Engineer: The target is an HTH La-type RNA-binding domain-containing protein from Bacillota.

Target sequence: MDLKEDIISKIIEISKEHQEIEKVILFGSRARGDNSTKSDIDLAVYANKSIYSFIEDVELNIRTLLEFDFSDMNLVKDEFFIEQVKNDGVVLYEKC

Starting minibinder: SSPVEYALQFLERHATSDLGRELLRLFREAVSIAREKGIDIDGASRKIAKWAEKAVRAKSPAESATLWNFGIRIAQKVISVLRLN

Backbone model:
Amino acid sequence: MDLKEDIISKIIEISKEHQEIEKVILFGSRARGDNSTKSDIDLAVYANKSIYSFIEDVELNIRTLLEFDFSDMNLVKDEFFIEQVKNDGVVLYEKC
Amino acid sequence: SSPVEYALQFLERHATSDLGRELLRLFREAVSIAREKGIDIDGASRKIAKWAEKAVRAKSPAESATLWNFGIRIAQKVISVLRLN
Repeated sequence: MDLKEDIISKIIEISKEHQEIEKVILFGSRARGDNSTKSDIDLAVYANKSIYSFIEDVELNIRTLLEFDFSDMNLVKDEFFIEQVKNDGVVLYEKC
Repeated sequence: SSPVEYALQFLERHATSDLGRELLRLFREAVSIAREKGIDIDGASRKIAKWAEKAVRAKSPAESATLWNFGIRIAQKVISVLRLN
């Protein structure tokens, strides 16, 4: 996994502030560790309702020039993609 | 074209409202600071373009205004980050 600790900490902090968020998984090149310094931050988000408020907070309150790529796992239907997130992903946050 | 140039061209073509023009103004400022400091803002530029595209495709004036304002807030954050670096 290759993502700055302060960004990870802010993702966790924001996730805790949003009761709708059940789990946040980092996936893609940063989770595998084969990323560049410019690679997107790929997040798979499990929630019990809309994740739009969470997206807004992450986009506005995390101080980075990198792009976040959000996958709302309630809307994703591609079973191969879901399995890849489970196999390659790193769980950043899971609600107790 | 580069993500910076795409975002500039998109905004110049489609930012016809007061909010859209404000986003264009802020993005131009961000580009200027980034060029002066030699900082890569391709990621931020793609982000700005993504939200501007959503604003253009909005189904109501209220939704459009909300999306333009979100883009504006992102551009303000980008400028803030650039000034600290």

Analyst: All structures and outcomes here are model predictions, untested by experiment.

Engineer: Does the binder mutation Ala44→Lys, in helix 3, help or hurt?

Analyst: Ala44 has no reliable contacts, because the starting binder cannot be placed with confidence. The mutation is predicted to hurt. Placement stays uncertain, so contacts cannot explain why.

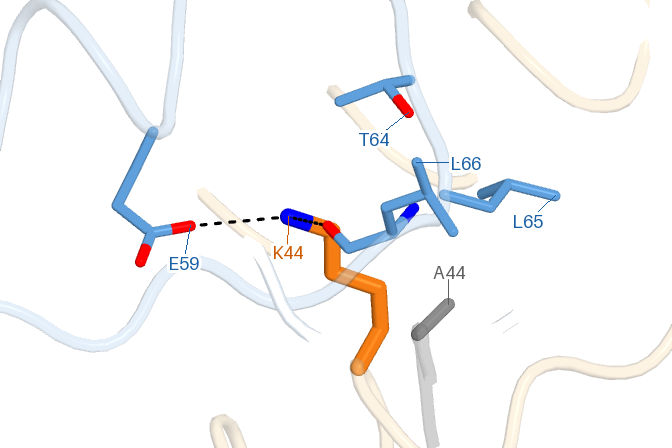
Ala44→Lys, with the old side chain gray, the new one orange, and target Glu59, Thr64, Leu65 and Leu66 blue. Each close-up shows one of several predicted models, with close polar atoms joined by dashes; the text follows the consensus of the predictions, so the two can differ.

Engineer: Does Val81→Ile, in helix 4, weaken or strengthen the association?

Analyst: Val81's contacts are equally uncertain. The mutation strengthens the predicted association, making this candidate the parent for further mutations. Ile81 rests against target Arg63, Thr64 and Leu65, and its extra carbon may help seat the binder on that loop.

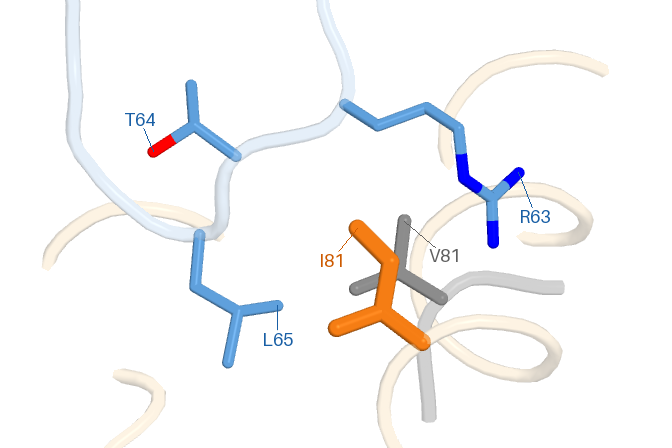
Val81→Ile beside target Arg63, Thr64 and Leu65.

Engineer: Would swapping the parent for the Val78→Ala candidate improve our hit?

Analyst: Val78, in helix 4, packs against target Leu65. The swap is a predicted setback. Alanine hardly reaches that leucine, probably leaving a hydrophobic gap.

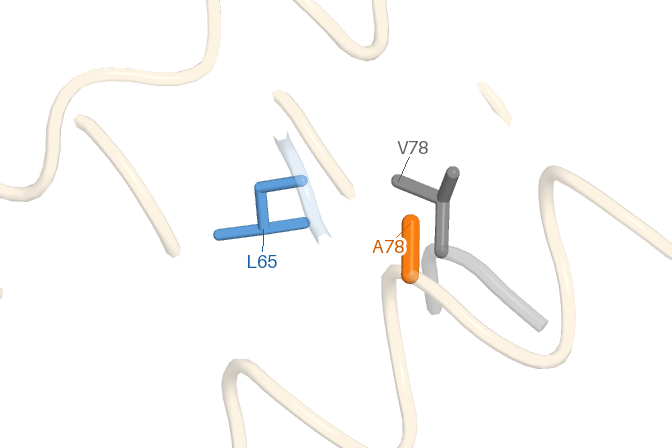
Val78→Ala beside target Leu65.

Engineer: Is Phe70→Met a gain-of-affinity mutation?

Analyst: Phe70, in helix 4, lies against Glu56 and Leu60 on a target helix. Yes, predicted affinity improves, and this becomes the parent. Methionine has the same partners, so perhaps its flexible chain fits them better than a rigid ring.

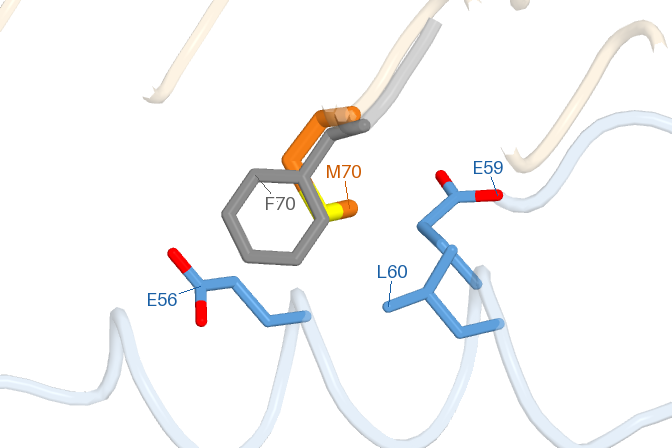
Phe70→Met with target Glu56, Glu59 and Leu60.

Engineer: Give me a call on binder Asp40→Thr: keep, cut, or indifferent?

Analyst: This loop aspartate forms a salt bridge with target Lys38. Cut; modelled binding worsens sharply. Threonine still touches the lysine but cannot pair with its charge, the likely cost. Binder Ala44 also loses its packing against target Leu65.

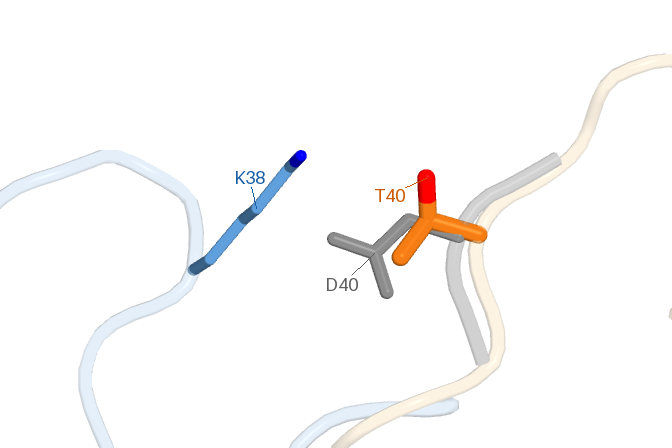
Binder Asp40→Thr beside target Lys38.

Engineer: Classify binding after Arg73→Glu as increased, decreased, or unchanged.

Analyst: Arg73, in helix 4, leans on target Leu60. Predicted binding is decreased, although glutamate keeps that contact and binder Ile41 gains one with target Leu65. The negative charge may be unwelcome near target Glu56 and Glu59.

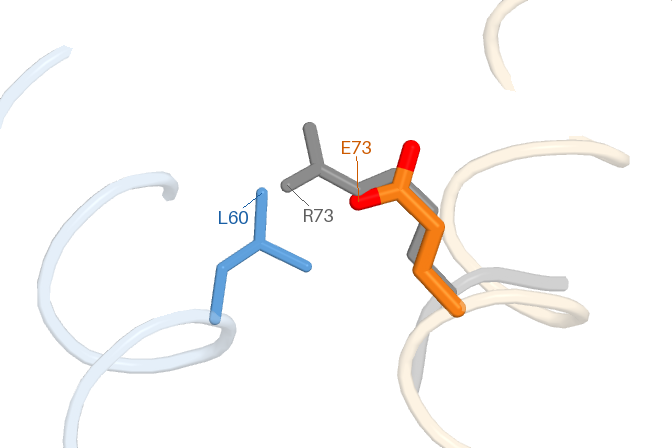
Arg73→Glu beside target Leu60.

Engineer: Does Lys47→Arg help or hurt?

Analyst: Lys47, in helix 3, forms a salt bridge with target Glu59, touches Glu67 and hydrogen-bonds to the Leu66 backbone. The mutation is predicted to help greatly and is carried forward. Arginine retains the bridge and the Glu67 contact while bonding to the backbones of target Glu59 and Thr64. Its broad guanidinium group probably ties the target's helix and loop together. Binder Ile74 also comes against target Glu59.

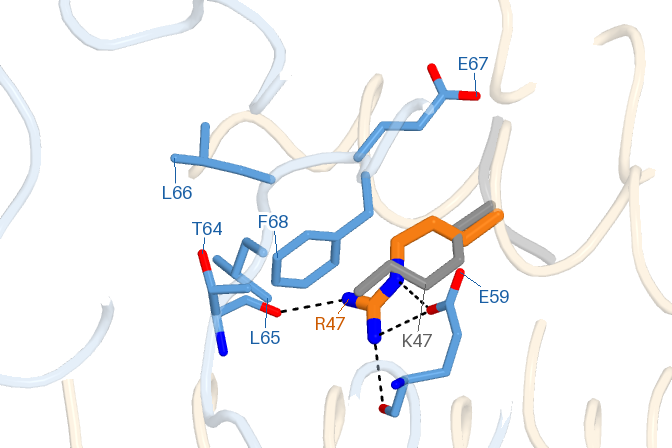
Lys47→Arg with target Glu59 and Thr64 through Phe68.

Engineer: Does the Trp51→Asn candidate weaken or strengthen the association?

Analyst: Trp51, in helix 3, covers target Tyr52, Ile55 and Glu59. The modelled association weakens greatly. Asparagine makes no lasting target contact, presumably being too small and polar for this patch. Target Glu59 also trades contact with binder Ile74 for Met70.

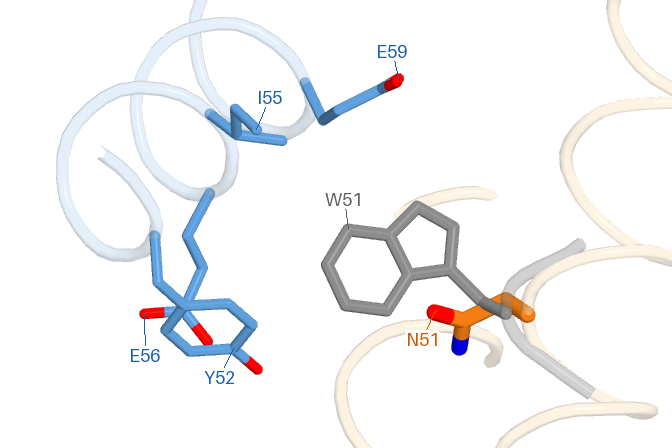
Trp51→Asn with target Tyr52, Ile55, Glu56 and Glu59.

Engineer: Would Trp51→His instead improve on the parent?

Analyst: It replaces the same tryptophan over the same patch. No, it is a large predicted setback. Histidine reaches only target Glu59, suggesting that a smaller aromatic ring cannot span this surface.

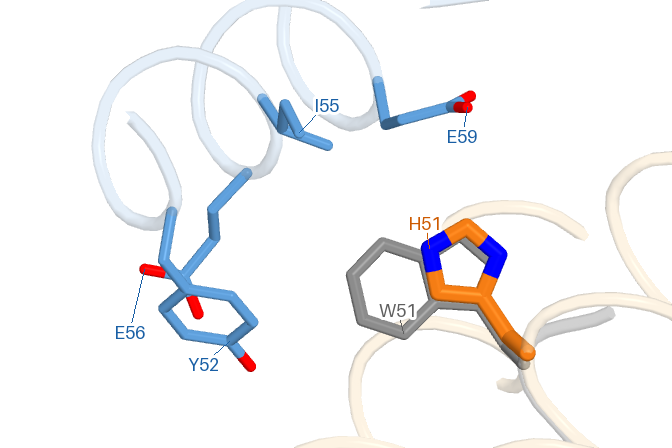
Trp51→His with target Tyr52, Ile55, Glu56 and Glu59.

Engineer: Does Thr66→Ile gain affinity?

Analyst: Thr66, in helix 4, has no persistent target contact. No, computed affinity is about the same, and the parent stays. Isoleucine merely grazes target Tyr52, apparently too lightly to matter.

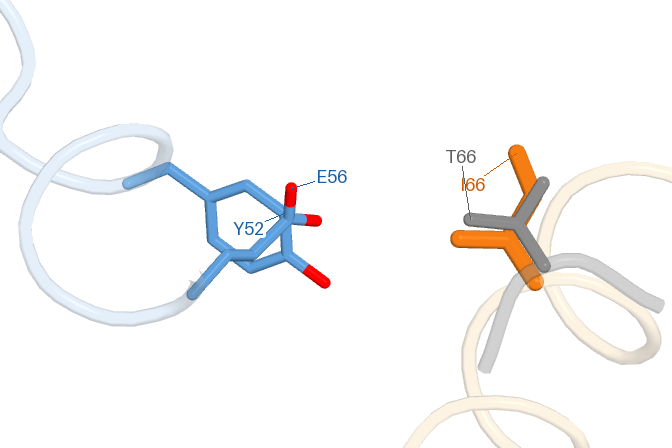
Thr66→Ile with target Tyr52 and Glu56.

Engineer: Keep, cut, or indifferent on Lys77→Met?

Analyst: Lys77, in helix 4, contacts target Leu60 and Arg63 and hydrogen-bonds to the Leu60 backbone. Keep; predicted binding improves, giving a new parent. Methionine gives up the hydrogen bond but retains both neighbours and adds target Ile62. The extra nonpolar packing probably outweighs the loss.

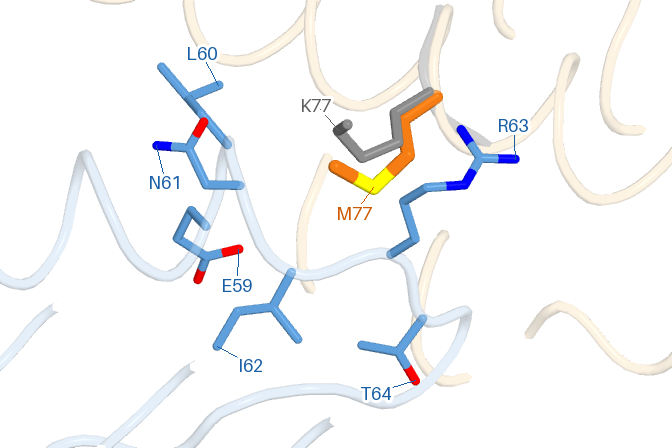
Lys77→Met with target Glu59 through Thr64.

Engineer: Is binding increased, decreased, or unchanged with Ala44→Tyr?

Analyst: Ala44 now nestles against target Leu65, and their backbones share a hydrogen bond. Predicted binding is greatly decreased. Tyrosine keeps the bond but loses the packing. Binder Met77 also leaves target Leu60, while binder Lys50 gains packing against target Glu67. The bulky ring likely shifts a close fit.

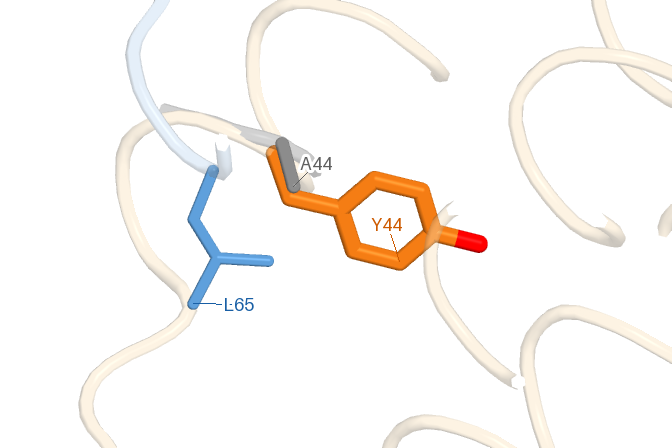
Ala44→Tyr beside target Leu65.

Engineer: Does binder Leu67→Ser help or hurt?

Analyst: Leu67, in helix 4, only brushes target Tyr52. Neither, by prediction, so the parent stands. Serine has no stable target contact, and binder Trp51 loses its contact with Tyr52, suggesting that this tyrosine contributes little.

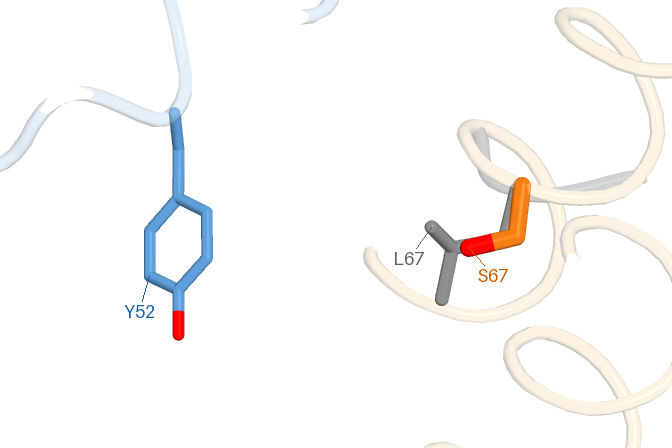
Leu67→Ser with target Tyr52.

Engineer: Is the association weaker or stronger with Ile81→Gln?

Analyst: Ile81 sits on target Arg63, Thr64 and Leu65. The association is predicted to be much weaker. Glutamine touches all three and adds a hydrogen bond to the Arg63 backbone, but binder Met77 loses target Ile62. One bond may not repay the cost of burying a polar amide.

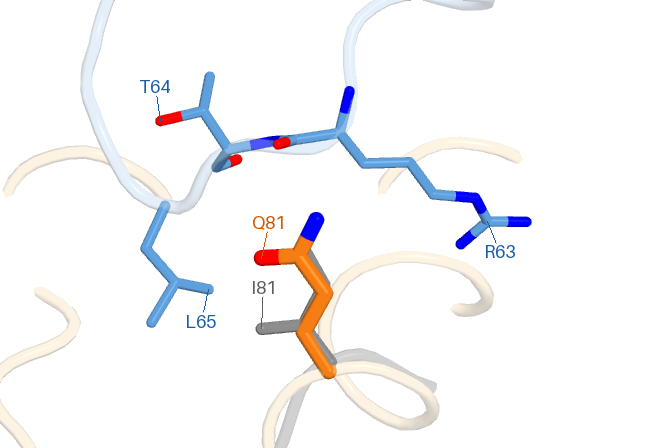
Ile81→Gln beside target Arg63, Thr64 and Leu65.

Engineer: Would trading the parent for Gly43→Met improve our hit?

Analyst: Gly43, in helix 3, lightly touches target Leu65 and Glu67. No, a setback is expected. Methionine packs against target Lys38 and Leu66 instead. Those contacts do not explain the decline, though crowding is possible.

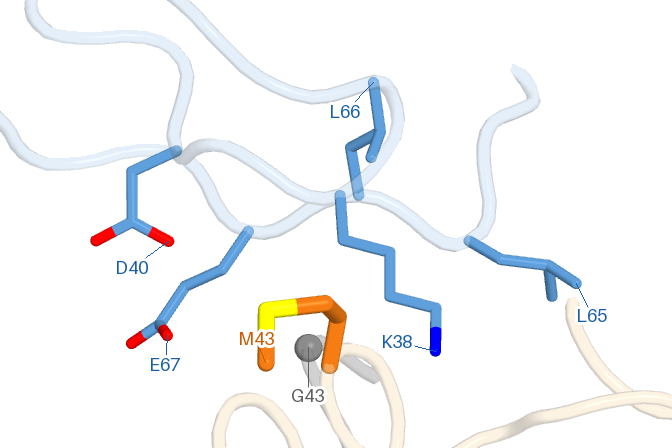
Gly43→Met with target Lys38, Asp40 and Leu65 through Glu67.

Engineer: Is Ile74→Gly a gain-of-affinity mutation?

Analyst: Ile74, in helix 4, rests on target Glu59. No, it reduces predicted affinity. Glycine loses that contact, and binder Arg47 loses its salt bridge to Glu59. Binder Trp51 gains a hydrogen bond to Glu59 and binder Ile41 meets target Leu65, apparently without compensating. Glycine may also loosen the helix.

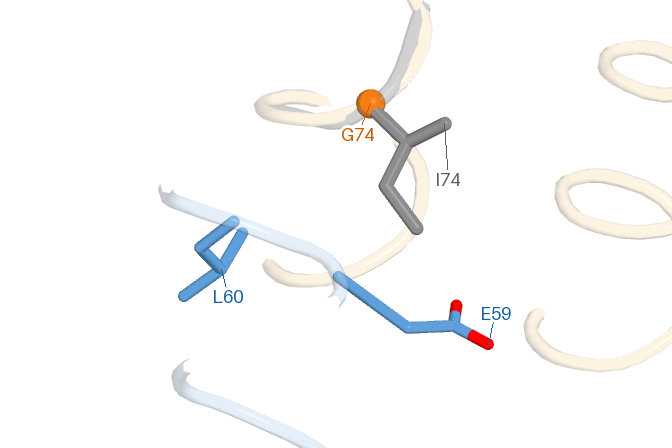
Ile74→Gly with target Glu59 and Leu60.

Engineer: What is your call on Ser80→Gln: keep, cut, or indifferent?

Analyst: Ser80, in helix 4, hydrogen-bonds to target Arg63. Indifferent; modelled binding is essentially flat, so serine stays. Glutamine only skims the arginine, suggesting that the bond is dispensable.

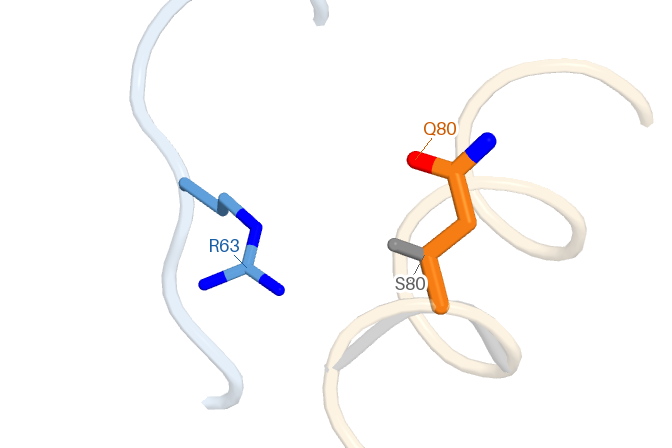
Ser80→Gln beside target Arg63.

Engineer: Which candidate is best overall?

Analyst: The one combining Val81→Ile, Phe70→Met, Lys47→Arg and Lys77→Met. Its predicted binding is far better than the starting binder's, and its interface is modelled with confidence.

Final sequence: SSPVEYALQFLERHATSDLGRELLRLFREAVSIAREKGIDIDGASRRIAKWAEKAVRAKSPAESATLWNMGIRIAQMVISILRLN

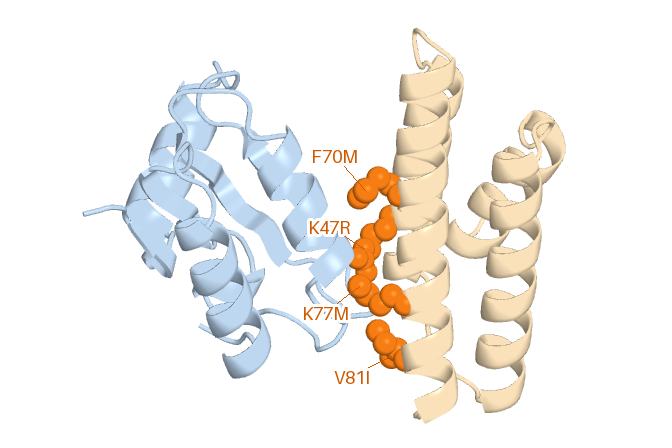
The final complex, with the target pale blue, the binder pale orange and side chains that differ from the start as orange spheres.

Engineer: What does this target want from a binder?

Analyst: The predictions favor nonpolar packing along the target's helix and adjoining loop. That means a broad tryptophan at binder position 51, methionines at 70 and 77 around target Leu60, isoleucine at 74 against target Glu59, and branched Val78 and Ile81 on target Leu65.

They also favor well-placed charges: binder Arg47 engaging target Glu59 and nearby backbone, and binder Asp40 pairing with target Lys38. Binder Arg46 and Lys50 bridge to target Glu67, and Arg46 also to target Asp40, though no candidate tests their importance.

On the binder, the predictions argue against bulk at 43 and 44, smaller side chains at 51, 74 and 78, a polar amide at 81, losing the charge at 40 and reversing it at 73. Positions 66, 67 and 80 appear tolerant of the mutations tried.